# Antibody variants against a Campylobacterales Mop domain-containing protein

## The starting design

The starting design is an antibody Fv that sits across several strands and adjoining loops of a Mop domain-containing protein from Campylobacterales.

Target: MNRLKGTVTAISHSGELSLVDVACEGTSLSAFVLEAPEQAPFIRIGNDVWILFKETEVSIAKDFSGELSLRNRFESRITKIRTGELLTELTLDFNGTSIVSIISRRSSDRMGLKVGDQVTGLVKANEITLMEAG

Starting design: VH: QVELVQSGAEVKKPGESLKISCKGSGYSFTESTIGWVRQAPGKGLEWMGIIHPGSSYTRYSPSFQGQVTISADKSISTAYLQWSSLKASDTAMYYCATVDHHSLALDYWGQGTLVTVSS VL: DIALTQPASVSGSPGQSITISCTGTSSNIGPYNFISWYQQHPGKAPKLMIYDVSSRPSGVSNRFSGSKSGNTASLTISGLQAEDEADYYCSSVGSNMLTTVFGGGTKLTVL

Structure prediction before any mutation:
Amino acid sequence: MNRLKGTVTAISHSGELSLVDVACEGTSLSAFVLEAPEQAPFIRIGNDVWILFKETEVSIAKDFSGELSLRNRFESRITKIRTGELLTELTLDFNGTSIVSIISRRSSDRMGLKVGDQVTGLVKANEITLMEAG
Amino acid sequence: QVELVQSGAEVKKPGESLKISCKGSGYSFTESTIGWVRQAPGKGLEWMGIIHPGSSYTRYSPSFQGQVTISADKSISTAYLQWSSLKASDTAMYYCATVDHHSLALDYWGQGTLVTVSS
Amino acid sequence: DIALTQPASVSGSPGQSITISCTGTSSNIGPYNFISWYQQHPGKAPKLMIYDVSSRPSGVSNRFSGSKSGNTASLTISGLQAEDEADYYCSSVGSNMLTTVFGGGTKLTVL
């Protein structure tokens, strides 16, 4: 489980669904929250939150140009690669913070991923969970 | 399409109260933060504070905390900047601007309201 | 929060390139991508020219470019034109991300 700390900067509501913007490590992230405000009172502009997402939900782009629907983008450098039979675990340096991505071995081999590569880690807004940070 | 229209110029005396307005259209007023920026004659831009109309969250620059009140009326998509007692040093151009939720930049600006405070 | 330092003035001739610097610290420029540049002509409201260090809003000429190195952000204007004569302000966020900090402004003169 990846865990980053950020500050809530904006909240947009549509019924029971909220889109929450969070400033994290010098960039903006977005998360969908499907909770009534009473159930998540810590989600307020100005509050610190923990940003949680699974390693398997971090997609990797390398040398990509174009449009992507994935809103959360982590411009990073690969610092470690561990390869199994079916899966590859990547450790990314995102502005001094580590993020872990797990992708298929076929993908990492096809992309020719190596330690030192500049890549973009990608996470959809619906794959992020926000937790109270204190 | 996004438009911020500010109230007209004001000429006031020290000690008078004043409330100037910024009406937004072409976007979701309650979901966008509005910032206020002061520019004294011949001087640079000074950030005064923000309001998020949907939550009523406000934050002031330390230089302006207690000196002004920032508020909004969601029913008419209007933000306000208010003084209870004007000083000559409040003579300036006052801008409202929308804050982009991703870049945190001031992306759309009102035309400005000139406030002149003199005896 | 910490002031952003810009030169008071810069000048250039039509067709030249010029660069305006904005120097801060490791706490407001270095790691941050919340860096913006604004152009202001006399008597007019400021206009957003650059956001996210180097991105241009729709309708802003590609003669305007932004960059960052260490604790210094830079605005570069290539192919300088008479209408580029204006005041230019950089900005970043304060320590709490909900505060904006402006540079002191730079007057660009086109000779």

Numbering runs sequentially along each chain rather than by an antibody scheme. All structures here are modeled, so every effect on binding is a prediction and not a measurement.

Heavy-chain E31 rests on target S12, while heavy-chain H52 and Y57 share target I45. In CDR-H3, heavy-chain H101 meets target A10 and D21, heavy-chain H102 meets target S28, and heavy-chain L104 lies against target T9. Light-chain Y32, N33 and F34 gather around target G26. Light-chain M97 touches target A23, and light-chain L98 spans target T9 and I45.

Each mutant is compared with the parent sequence, meaning the best design up to that point.

## CDR-L1 and the heavy-chain ring side chains

If light-chain F34->W is applied, binding is predicted to go down. This CDR-L1 phenylalanine lies against target A23, G26, T27 and S28. The bulkier indole may not fit the same surface, though the mutant gives no reliable bound structure to confirm that. The parent sequence keeps F34.

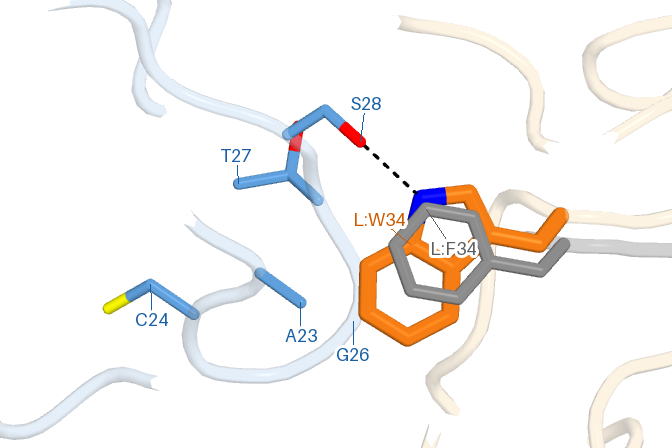
Light-chain F34->W, with the old side chain in gray, the new one in orange, and target A23, C24, G26, T27 and S28 in blue. These views use one predicted model apiece and draw its polar contacts as dashes; only those that persist from model to model count as bonds in the text.

The heavy-chain H101->V change hurts predicted binding and is dropped. The histidine contacts target A10 and D21 and hydrogen-bonds to the aspartate. Valine's placement is uncertain, but its shorter reach and lack of a polar group could explain the loss.

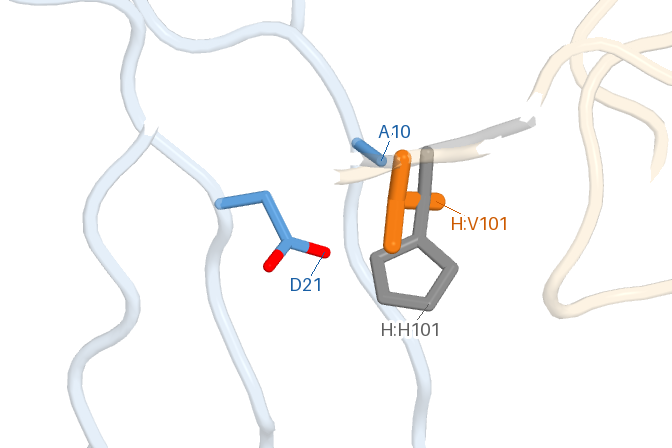
Heavy-chain H101->V beside target A10 and D21.

Once light-chain F34->L is made, the modeled interaction is undermined, so phenylalanine stays. Leucine is also hydrophobic, yet it cannot be placed with confidence on the patch around target A23 and T27. Hydrophobicity alone seems a poor substitute for a flat ring.

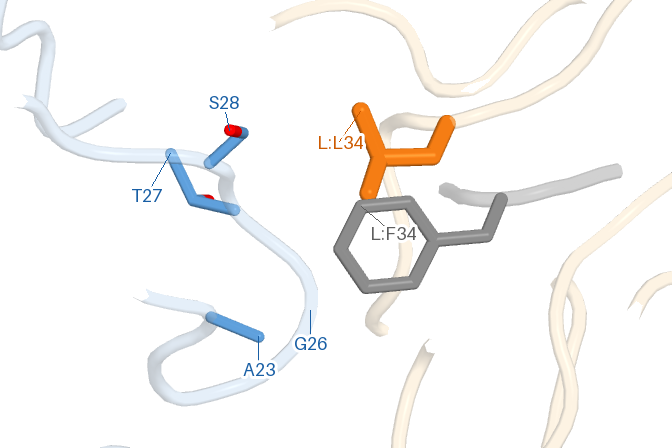
Light-chain F34->L with target A23, G26, T27 and S28.

If heavy-chain H52->W is introduced in CDR-H2, binding is expected to fall. Histidine sits against target I45, and tryptophan might crowd that spot despite offering more nonpolar surface. The mutant's geometry is too uncertain to tell, and H52 is retained.

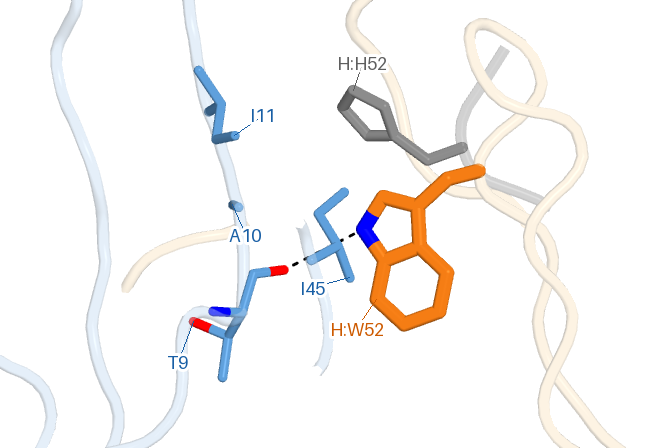
Heavy-chain H52->W near target T9, A10, I11 and I45.

The heavy-chain H102->I change weakens computed binding and is not kept. Histidine lies against target S28, with a backbone hydrogen bond linking the two residues. Isoleucine branches close to the main chain and may disturb this arrangement, although no dependable structure shows its contacts.

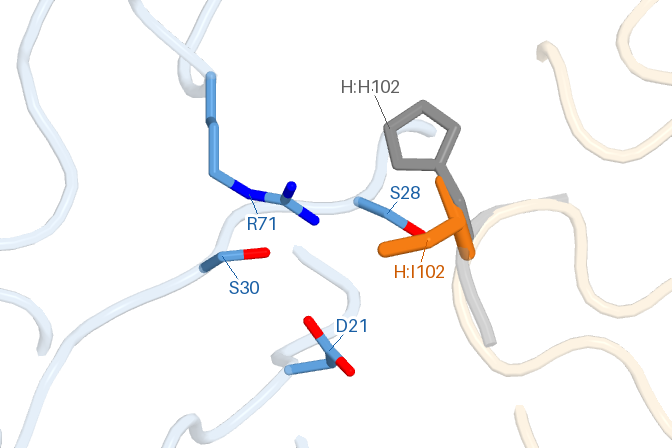
Heavy-chain H102->I with target D21, S28, S30 and R71.

Once light-chain F34->I is in place, the predicted interaction is weaker. How the mutant sits is unresolved, but a branched aliphatic side chain probably cannot reproduce the ring's coverage of target A23 and G26 through S28. The parent sequence is unchanged.

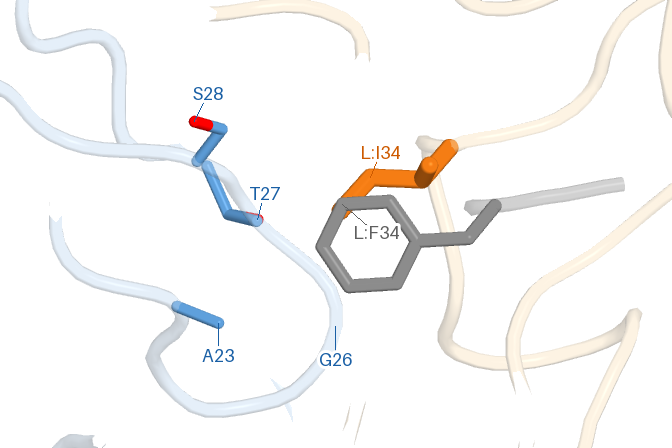
Light-chain F34->I beside target A23, G26, T27 and S28.

If heavy-chain Y57->L is applied, modeled binding goes down. This CDR-H2 tyrosine leans on target I45. Leucine may be too short to do the same, a guess that the poorly defined complex cannot settle. Y57 stays.

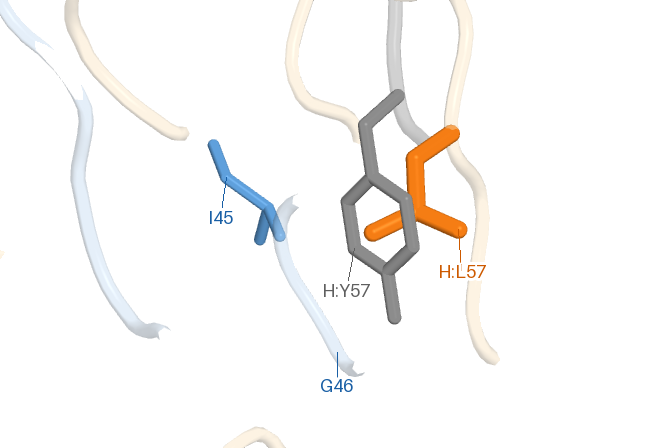
Heavy-chain Y57->L near target I45 and G46.

The light-chain F34->H change is predicted to hurt binding and is set aside. Histidine keeps a flat ring but yields no trustworthy binding geometry. Being smaller and more polar than phenylalanine, it may be a poorer partner for the methyl group of target A23 and the loop beside it.

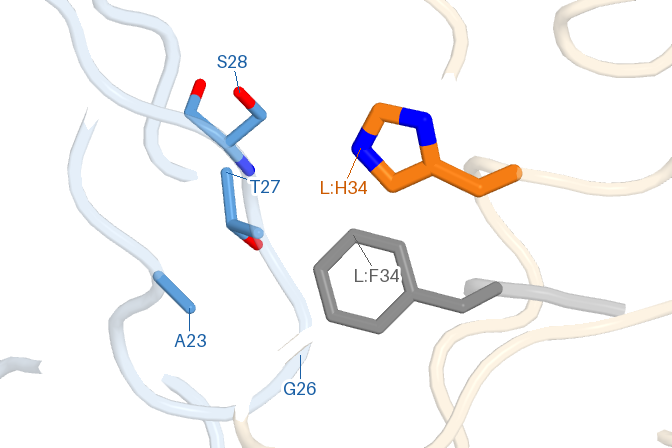
Light-chain F34->H with target A23, G26, T27 and S28.

## CDR-H2 beside target I45

Once heavy-chain S55->E is made, the predicted interaction is greatly strengthened. Serine only grazes target I45, whereas glutamate lies along target I11 and I45 and hydrogen-bonds to target H13. Its length appears to suit this mixed surface, with methylene groups for the isoleucines and a carboxylate for the histidine.

Elsewhere, heavy-chain H52 gains a hydrogen bond to the backbone of target I11, and heavy-chain H101 loses its packing against target D21. This mutant becomes the parent sequence.

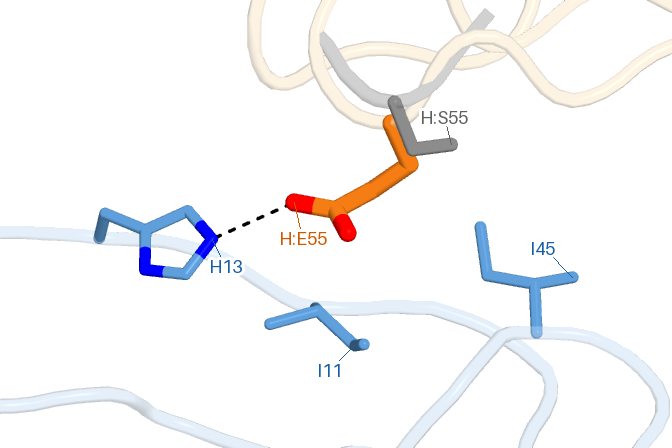
Heavy-chain S55->E with target I11, H13 and I45.

## The light-chain face

If light-chain F34->Q is applied to this new parent sequence, binding is expected to drop sharply. A flexible polar amide replaces the ring that covers target A23 and G26 through S28, and no convincing bound arrangement emerges. The phenyl ring seems to matter even with heavy-chain E55 present, and it is retained.

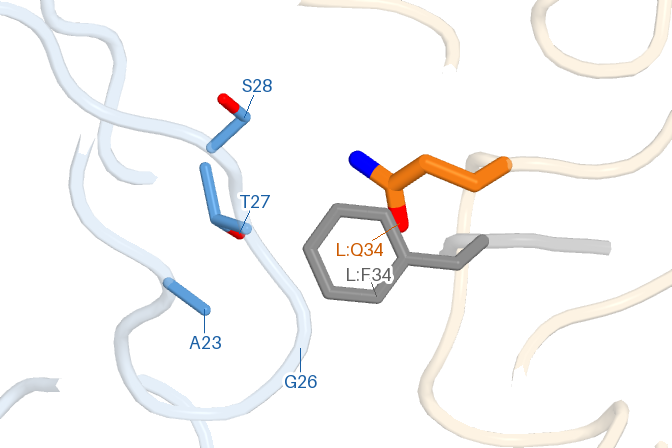
Light-chain F34->Q beside target A23, G26, T27 and S28.

The light-chain L98->H change badly hurts predicted binding and is discarded. This CDR-L3 leucine bridges target T9 and I45. Histidine's contacts cannot be assigned reliably, but a rigid polar ring plausibly matches their nonpolar groups less well.

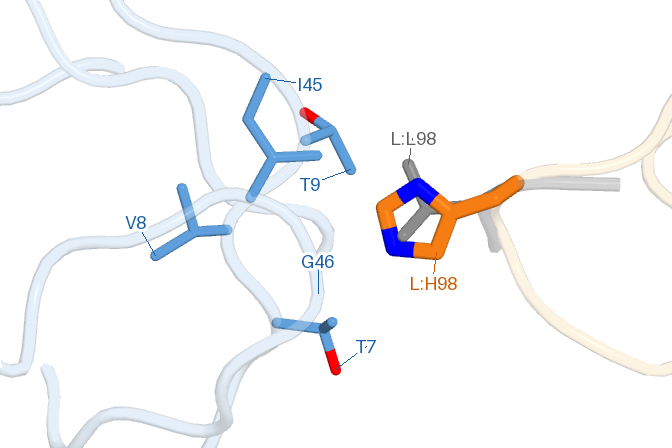
Light-chain L98->H near target T7, V8, T9, I45 and G46.

Once light-chain M97->Y is made, also in CDR-L3, the computed interaction is strengthened. Methionine touches only target A23. Tyrosine keeps that contact, extends to target G26 and hydrogen-bonds to its backbone, which likely suits a glycine whose main chain has no side chain shielding it.

Light-chain P31 also comes to rest on target N95, and light-chain N33 gains a hydrogen bond to target T27. The parent sequence now carries light-chain Y97 along with heavy-chain E55.

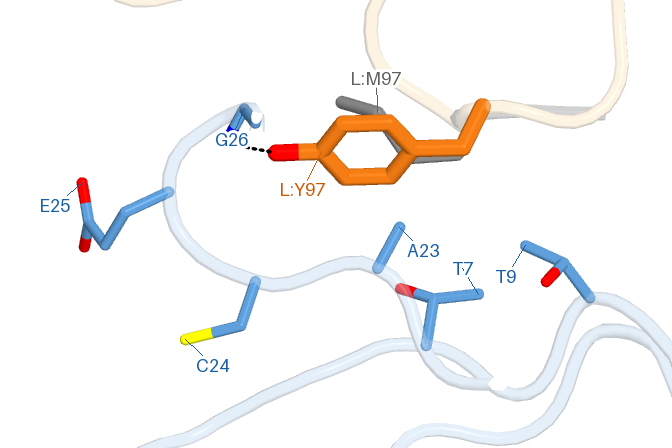
Light-chain M97->Y with target T7, T9, A23, C24, E25 and G26.

## CDR-H1 and CDR-L1

If heavy-chain E31->N is applied, binding is predicted to go up. In the current parent sequence, this CDR-H1 glutamate lies against target H13 and hydrogen-bonds to its backbone. Asparagine preserves the bond but rests on target S12 instead, while light-chain P31 loses its contact with target N95. A shorter, neutral amide may fit this strand more comfortably, though the contacts alone do not clearly explain the gain. The mutation is carried forward.

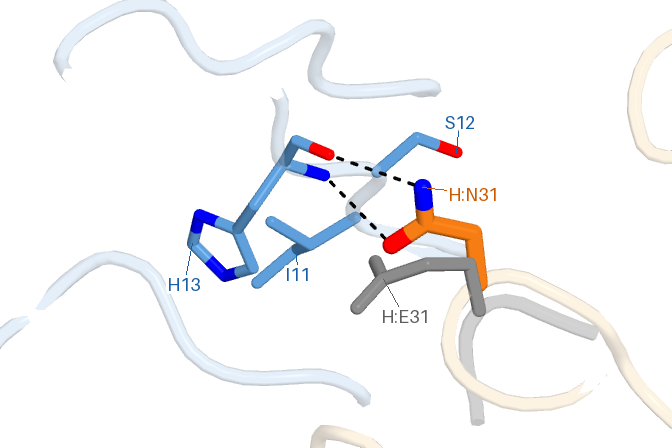
Heavy-chain E31->N beside target I11, S12 and H13.

The light-chain N33->H change is roughly neutral for predicted binding. Histidine keeps the backbone-to-backbone hydrogen bond with target G26 but lacks asparagine's bond to target T27. This suggests that the T27 bond adds little, or that its loss is offset. The parent sequence retains N33.

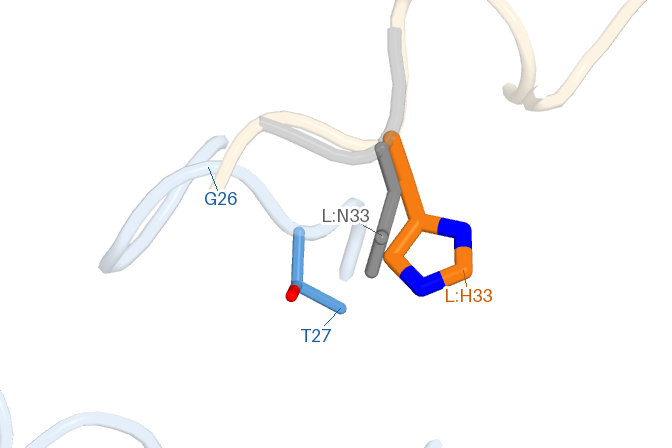
Light-chain N33->H with target G26 and T27.

## The whole interface

The best design combines heavy-chain S55->E, light-chain M97->Y and heavy-chain E31->N. It is predicted to bind far better than the starting design, and its interface is modeled with confidence.

Final design: VH: QVELVQSGAEVKKPGESLKISCKGSGYSFTNSTIGWVRQAPGKGLEWMGIIHPGESYTRYSPSFQGQVTISADKSISTAYLQWSSLKASDTAMYYCATVDHHSLALDYWGQGTLVTVSS VL: DIALTQPASVSGSPGQSITISCTGTSSNIGPYNFISWYQQHPGKAPKLMIYDVSSRPSGVSNRFSGSKSGNTASLTISGLQAEDEADYYCSSVGSNYLTTVFGGGTKLTVL

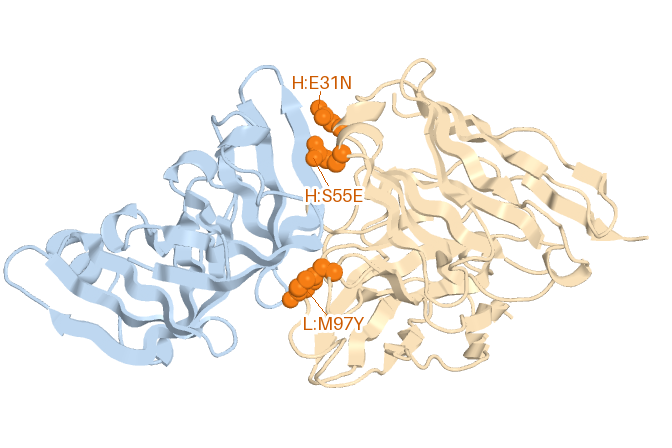
The final complex, with the target in pale blue, the binder in pale orange and the side chains that differ from the start as orange spheres.

Along target I11 to H13, the predictions favor side chains that both pack and hydrogen-bond: above all glutamate at heavy-chain 55, and also asparagine at heavy-chain 31. Around target A23 and G26, they favor phenylalanine at light-chain 34 and tyrosine at light-chain 97. Light-chain 33 bonds through its backbone and accepts either asparagine or histidine.

Around target I45, the preferred residues are heavy-chain H52 and Y57 and the aliphatic light-chain L98. Heavy-chain H101 and H102 are preferred against target A10 and S28, respectively.

The predictions argue against larger, aliphatic or more polar replacements for light-chain F34, and against histidine at light-chain 98. On the heavy chain, they disfavor tryptophan at 52, leucine at 57, and the beta-branched hydrophobic residues tried at 101 and 102.